# Side-chain swaps in a minibinder against a UspA-family protein

Target, a nucleotide-binding universal stress protein of the UspA family from Micromonosporaceae: MTVVAAWTRGPEGWAALLRAAQEATLRGAGLAVLGEVPVEVLARLVAEAGGVPVTTETVSEGDGRDLASRVIDASYEDEVDLVVVGMRRRSPLGKMLAGDLAQRILLDAHCSVLAVKPPAGATPS

Starting minibinder, 65 residues: DNREEVERVLDPLLQIAYDFDDASYEIMLERPSDNEIIISLTIFDDDDDDPVVHVPYELDQDVNN

Computed backbone of the complex, before any changes:
């Protein structure tokens, strides 16, 4: 059984990784992280994951496929029980971006989805 | 195919979440069975991890769509 986390740079991406590790622990599952995870972020995640097996997969942005498409594809695998994704904070202009990562995954994923938004001002990067 | 109905429920939840930009929140979409989708918005305050707002919504998913 596997929990999939989508990594994006920023506090929402880290919140998603932490929440995914917590779910993987509760479920007795492994954790697969999709995206370009910086080495220091991965090291921190492994330290906090409590012995959960962690794997990573880099997602190429240049082939017309993006992180959302790859995560949605992963949601069709039998061993994947949950996808966890970060939600962006509202922009200062108050507009919602078309094709937002979390919205696409929520609408199109085949398995359960947990979208996580940290509080405003949580900018650890 | 309940995609349209999911989007119809998700849109107002996202509008609620938009108004809580200073708080942490989660949206959970669960698939307990092939014919059931549960969508919930949970909002947390700064002082506690306990939710201050929890809006569950249950959908019957019609596979004939």
């Amino acid at each position: 059984m596997t929990v999939v986390a989508a990594w994006t740079r920023g506090p929402e991406g880290w919140a998603a990784l932490l929440r995914a590790a917590q779910e993987a622990t509760l479920r007795g599952a492994g954790l697969a992280v999709l995206g370009e995870v910086p080495v220091e972020v991965l090291a921190r995640l492994v330290a906090e994951a409590g012995g959960v097996p962690v794997t990573t997969e880099t997602v190429s942005e240049g082939d017309g496929r993006d992180l959302a498409s790859r995560v949605i594809d992963a949601s069709y695998e039998d061993e994947v029980d949950l996808v966890v994704v970060g939600m962006r904070r509202r922009s200062p202009l108050g507009k919602m971006l078309a094709g937002d990562l979390a919205q696409r995954i929520l609408l199109d994923a085949h398995c359960s989805v947990l979208a996580v938004k940290p509080p405003a001002g949580a900018t650890p990067s | 195919d309940n995609r349209e109905e999911v989007e119809r429920v998700l849109d107002p939840l996202l509008q609620i979440a938009y108004d809580f930009d200073d708080a942490s929140y989660e949206i959970m979409l669960e698939r307990p069975s092939d014919n059931e989708i549960i969508i919930s918005l949970t909002i947390f305050d700064d002082d506690d991890d306990d939710p201050v707002v929890h809006v569950p919504y249950e959908l019957d998913q019609d596979v004939n769509n």

The site centers on the target's strand from V113 to K117, which pairs with the binder's first strand through backbone hydrogen bonds. Beside it, target M87, L106 and L107 offer a nonpolar surface to the binder's first strand and first helix. Around this lie the target's charged R19, R89, R90, K95 and D108, and its loops A109 to S112 and P118 to A120.

The structures and effects described here are a model's predictions, plausible but untested by experiment. Each step makes several swaps in the parent, the best design up to that point.

## Step 1: V6K, E7R, P56A

Together, V6K, E7R and P56A are predicted to boost binding. In the binder's first helix, V6 only grazes target L107, whereas the longer K6 lies against it and hydrogen bonds to its backbone. R7 keeps the contact E7 had with L107, and position 56, in the third strand, makes no lasting contact. Binder R3 and R31 also gain contacts. Added positive charge near target D108 may help, though no swap is isolated. All three are carried forward.

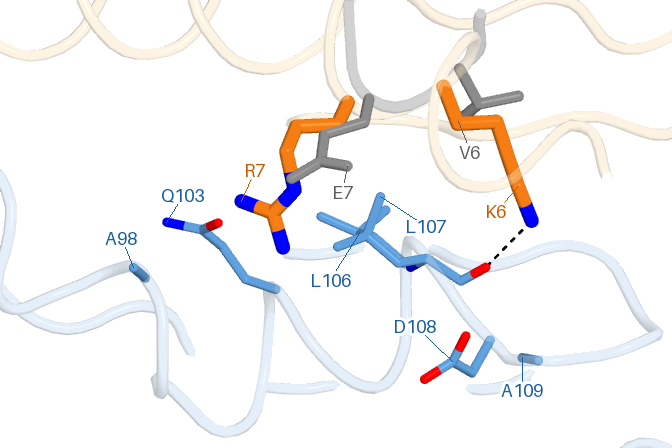
V6K and E7R near target Q103, L107 and D108, with old side chains in gray, new ones in orange and target residues in blue. Here and below, any dashes link polar atoms that lie close in one sampled model; the text follows the consensus of the predictions, so the two can differ.

## Step 2: Y18D, S24P, M28L

With Y18D, S24P and M28L, predicted affinity is about unchanged. Binder D18, in the helix, stays against target R90 as the tyrosine did and adds a salt bridge to it. In the loop, P24 meets target P118 and P119 just as serine did, and in the strand L28 keeps target L114 but loses L82. Binder D22 gives up a salt bridge with target R89, so gains and losses may cancel. The parent stays.

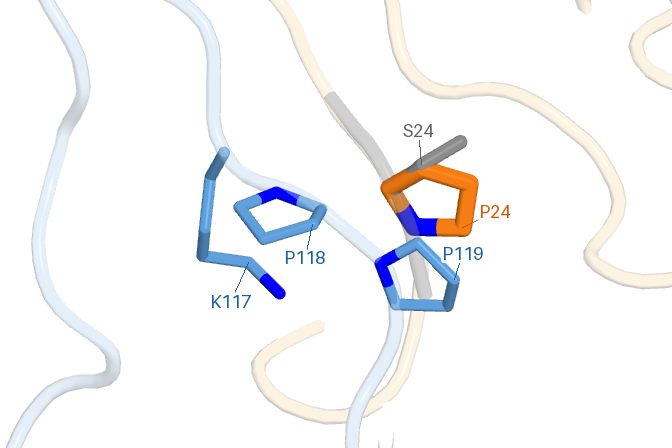
S24P beside target K117, P118 and P119.

## Step 3: R7T, I27L, L29V, D46L

The variant with R7T, I27L, L29V and D46L is predicted to bind worse. The short T7 scarcely reaches target L107. Both strand swaps keep their backbone pairing and contact with target L106, but L27 loses target M87, suggesting that shape matters even among nonpolar side chains. A new contact between binder loop residue L46 and target P119 apparently does not compensate.

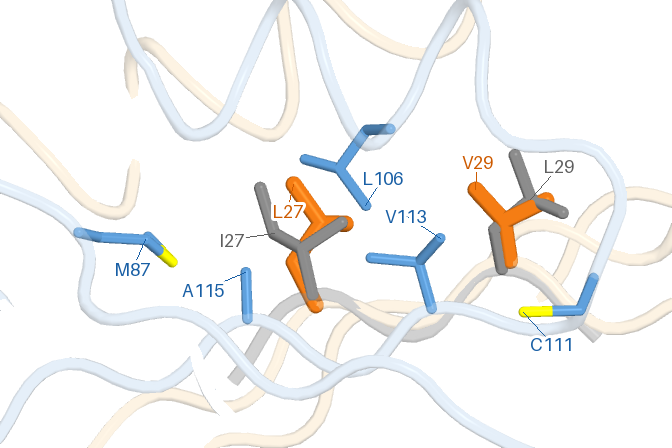
I27L and L29V among target M87, L106, V113 and A115.

## Step 4: R7K, Y18V, S24D, R31E

Predicted affinity decreases sharply with R7K, Y18V, S24D and R31E. The parent's R31 hydrogen bonds to the backbone of target A109, H110 and C111. Glutamate cannot donate such bonds, and E31 merely brushes target S112. Meanwhile K7 nearly loses target L107, V18 trades target R90 for M96, and D24 loses target P118. The cost may be spread across these positions.

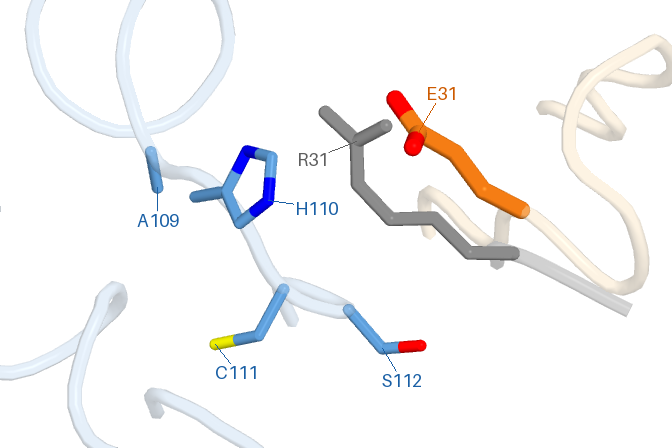
R31E at the target loop from A109 to S112.

## Step 5: L10N, F20W, E30D, D46H

L10N, F20W, E30D and D46H are predicted to diminish binding greatly. The variant cannot be placed reliably on the target, so its contacts are unknown. In the parent, helix residue L10 rests on target L106 and L107, while the other three residues touch the target little or not at all. A polar asparagine against those leucines is therefore the likeliest cause.

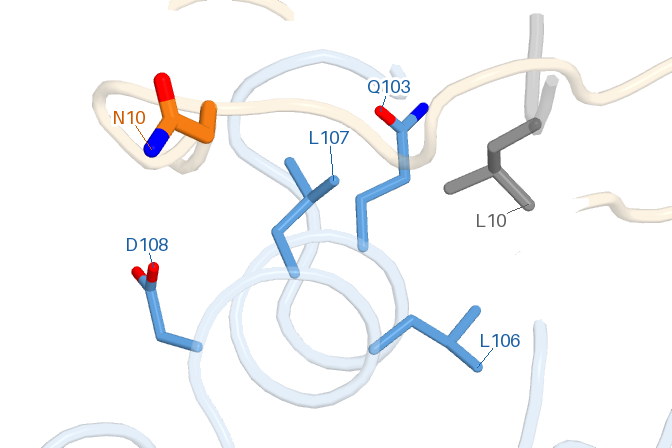
L10N near target Q103, L106, L107 and D108, with the variant overlaid on the parent's pose.

## Step 6: K6S, E26I, I27V

A design carrying K6S, E26I and I27V is predicted to bind much worse. S6 loses the lysine's hydrogen bond to target L107. In the strand, I26 still covers target L114 and V116 but cannot replace the glutamate's salt bridge with target R19, while V27 retains the partners of I27. Binder D21 and D22 also lose bonds to target R89, R90 and A120. The missing polar interactions plausibly outweigh small gains along the helix.

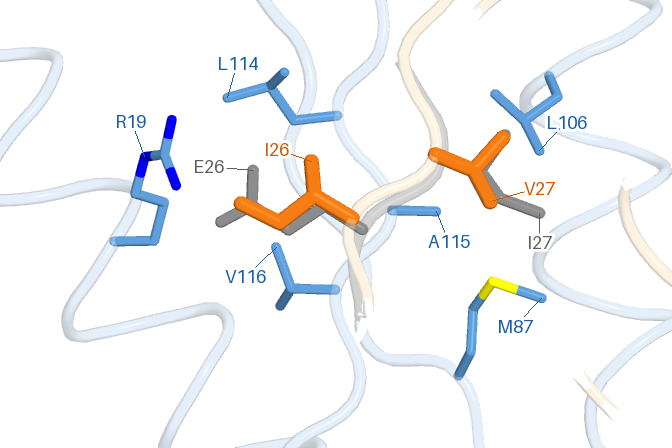
I27V and E26I with target R19, M87, L106 and L114 to V116.

## Step 7: R7H, A23L, E26P, L29E

After R7H, A23L, E26P and L29E, predicted affinity decreases steeply, and no trustworthy bound arrangement emerges. Proline at 26 removes the charge that pairs with target R19 and fits poorly in a strand. Glutamate at 29 puts a charge where leucine met target L106. Either could be disruptive, and the swaps at 7 and 23, which contact target L107 and K117 in the parent, may contribute.

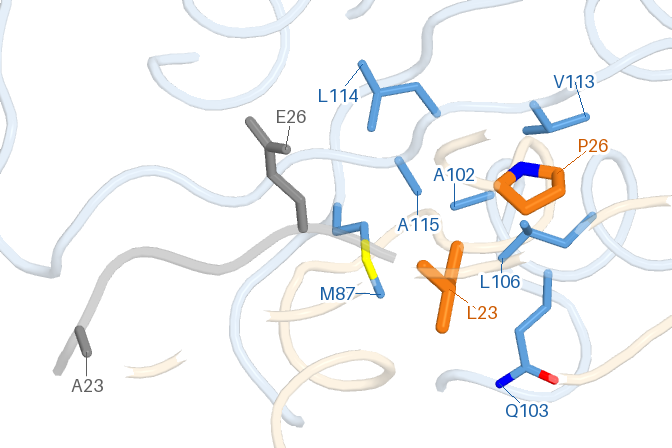
E26P and A23L superimposed on the parent's pose, with target M87, L106 and V113 to A115.

## Step 8: L10F, M28R, R31M

L10F, M28R and R31M leave predicted binding roughly level. F10 takes over the leucine's contacts with target L106 and L107. R28 keeps target L114 and forms a salt bridge with target E23, but sits near the target's like-charged R19 and R27. M31 still lies against target H110 and C111 without the arginine's hydrogen bonds, so those bonds appear dispensable in this combination. The parent is retained.

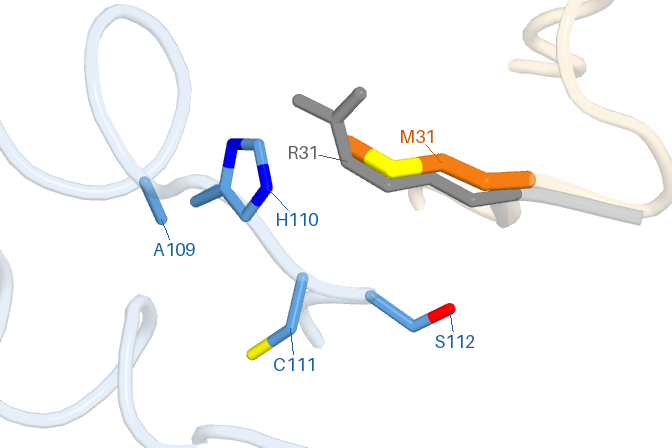
R31M beside target A109, H110, C111 and S112.

## Step 9: L10N, I27N, E30D

Combining L10N, I27N and E30D is predicted to diminish binding severely, and the binder's placement becomes uncertain. Asparagines replace the nonpolar side chains that cover target M87, L106 and L107, and burying amides there is probably costly. L10N and E30D also appear in step 5, with the same result. L10N is the stronger suspect of that pair, since E30 hardly touches target S112.

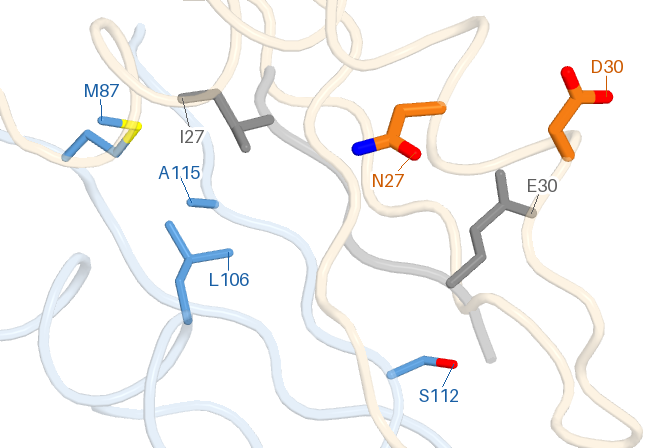
I27N and E30D laid over the parent's pose, with target M87, L106, S112 and A115.

## Step 10: E4A, Y18D, D21P, S24P

With E4A, Y18D, D21P and S24P, predicted affinity increases. Where Y18 leaned on target R90, D18 forms salt bridges with target R90 and K95. P21 gives up the aspartate's links to target R89 and R90 but keeps its backbone hydrogen bond to target K117. P24 retains the serine's contacts, and position 4 stays off the interface.

Y18D and S24P bring no net gain in step 2, where D18 bridges only to R90, so context seems to matter. The prolines may stiffen the loop in a useful shape. All four swaps enter the new parent.

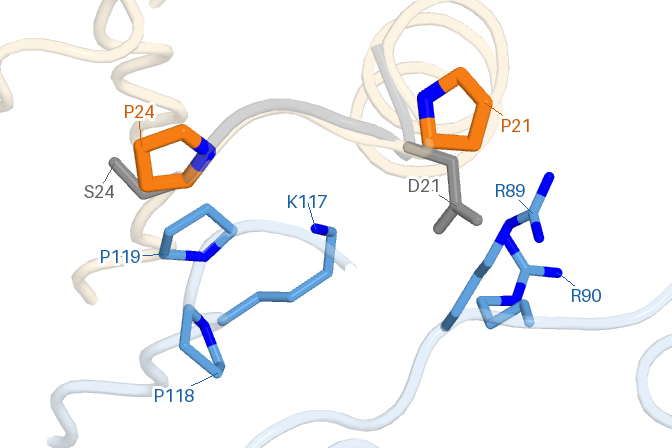
D21P and S24P with target R89, R90 and K117 to P119.

## Step 11: R3K, L10F, D18H, E26N

The R3K, L10F, D18H and E26N variant is predicted to bind worse than the new parent. K3 keeps the salt bridge with target D108 but loses contact with target L107, while F10 preserves the leucine's partners. H18 exchanges the bridges to target R90 and K95 for contacts with target P92 and G94, and N26 loses the bridge to target R19. Removing those acidic partners is a reasonable explanation.

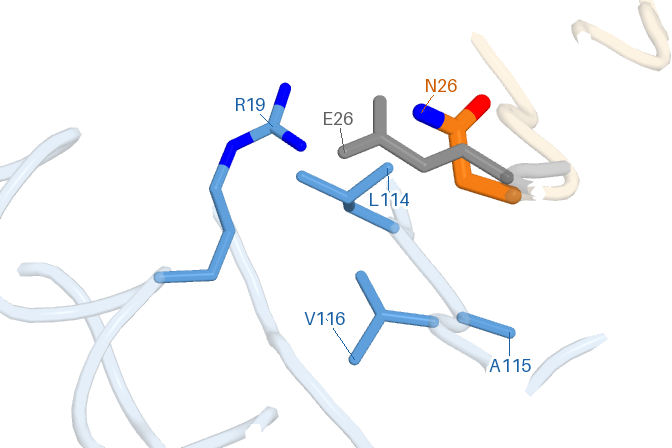
E26N near target R19, L114, A115 and V116.

## Step 12: L14D, D18Q, P24F, Y25E

L14D, D18Q, P24F and Y25E bring a large decrease in predicted affinity. In the helix, position 14 leaves target R90 and Q103 for M96, and neutral Q18 loses the salt bridges. F24 shifts from the target's prolines to its M87 and K117, which the Y25 ring covered before. E25 keeps its backbone pairing and bridges to target R89, but binder D22 and A23 lose their backbone bonds to the target. This end of the interface appears to rearrange.

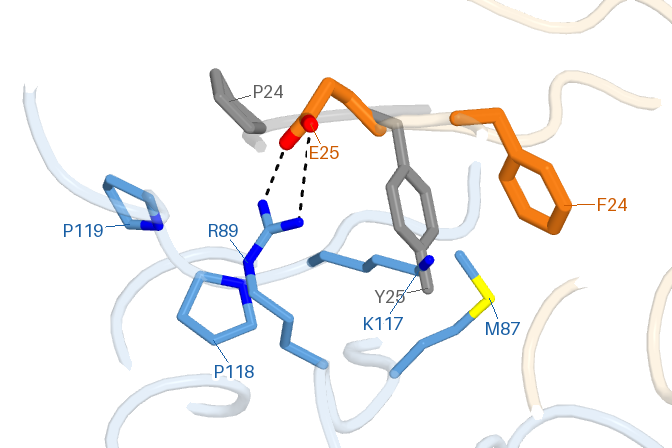
Y25E and P24F among target M87, R89 and K117 to P119.

## Step 13: D1H, L10W, P24E

Swapping in D1H, L10W and P24E is predicted to diminish binding. W10 keeps target L106 and reaches target M87 and Q103, but leaves L107. Binder I27 also loses target L106, suggesting that the bulky tryptophan crowds its neighbors. E24 holds target P119 but not P118, and position 1 has no stable contact either way.

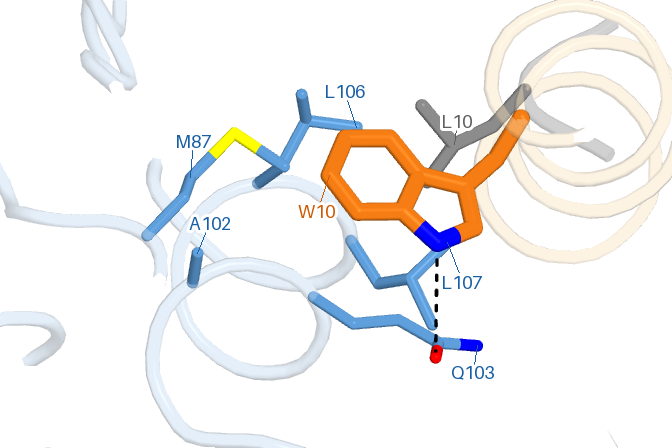
L10W with target M87, A102, Q103, L106 and L107.

## Step 14: P21A, D22Y, I27T, M28P

With P21A, D22Y, I27T and M28P, the binder is predicted to bind far worse, and its position on the target is unresolved. In the parent, loop residues 21 and 22 bond to target K117 and A120 through their backbones, which other side chains might allow. The strand swaps look more damaging: threonine brings a hydroxyl toward target M87 and L106, and proline at 28 could distort the pairing on either side.

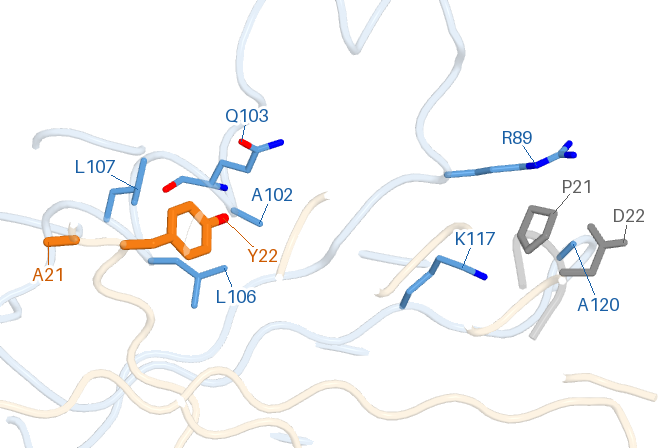
D22Y and P21A placed on the parent's pose, with target residues including R89, K117 and A120.

## Step 15: F20Y, P21A, D22N

Predicted affinity holds about steady with F20Y, P21A and D22N. In this loop, Y20 only skims target K117, as phenylalanine did, and A21 and N22 preserve the backbone bonds to target K117 and A120. P21A is tolerated here, which points toward the other swaps in step 14. The parent remains.

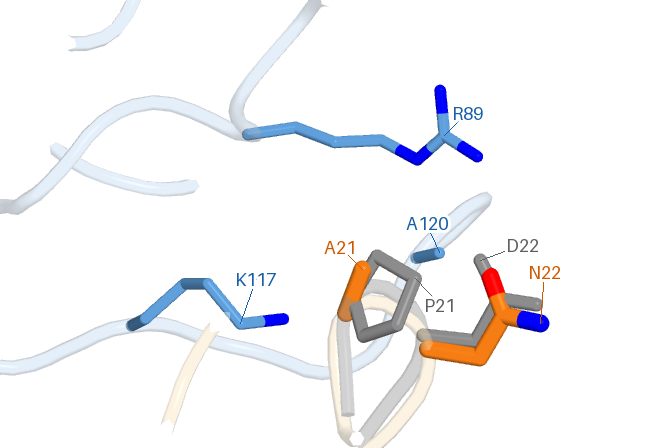
D22N and P21A near target R89, K117 and A120.

## Step 16: K6E, R7D, L29I

K6E, R7D and L29I are predicted to diminish binding. E6 loses the hydrogen bond to the backbone of target L107, D7 loses the one to target Q103, and both are left with only a glancing touch on L107. Binder R3 also fits less closely, while I29 keeps the leucine's contacts. The charge reversals, on a helix that passes target D108, are the more probable cause.

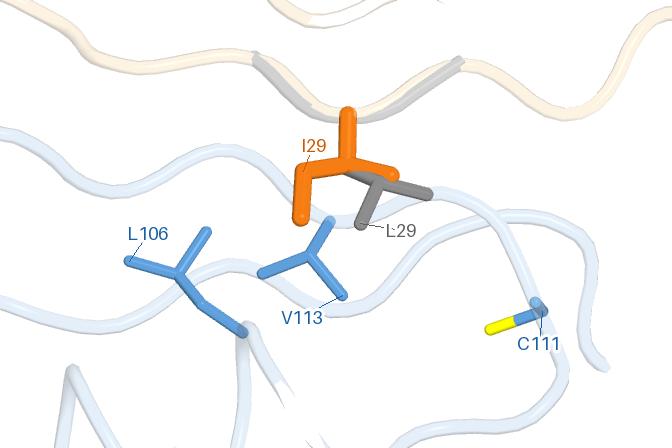
L29I beside target L106, C111 and V113.

## The final design

The best design comes from step 10. It carries E4A, V6K, E7R, Y18D, D21P, S24P and P56A, is predicted to bind better than the start, and has a confidently modelled interface.

Final sequence: DNRAEKRRVLDPLLQIADDFPDAPYEIMLERPSDNEIIISLTIFDDDDDDPVVHVAYELDQDVNN

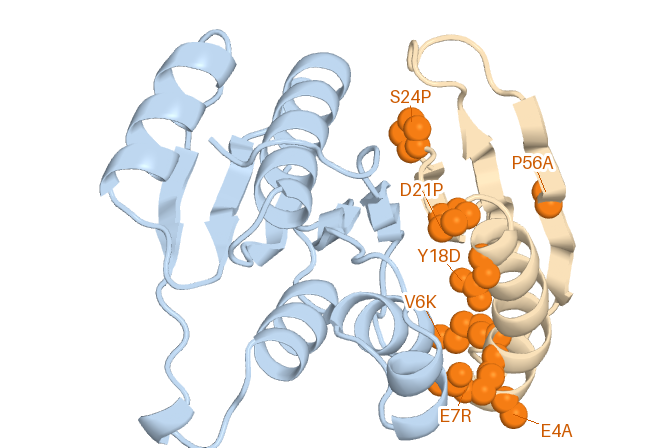
The final complex, with the target in pale blue, the binder in pale orange and side chains that differ from the start as orange spheres.

## What this target wants from a binder

The predictions favor a regular strand in which binder positions 25, 27 and 29 pair with target K117, A115 and V113. Binder L10, Y25, I27 and L29 cover the nonpolar surface of target M87, L106 and L107. Position 10 appears to suit leucine and can accommodate phenylalanine.

Around this core, the predictions favor complementary charges: basic binder residues at 3, 6 and 7 near target L107 and D108, aspartate at 18 for target R90 and K95, and glutamate at 26 for target R19. Binder loop 21 to 24 works largely through its backbone and accepts prolines at both ends. Arginine or methionine at 31 can cover target H110 and C111.

The predictions disfavor designs with polar residues at 10, 27 or 29, tryptophan at 10, proline at 26 or 28, acids at 6 and 7, or glutamate at 25 or 31. Since every step combines swaps, each of these preferences is an inference.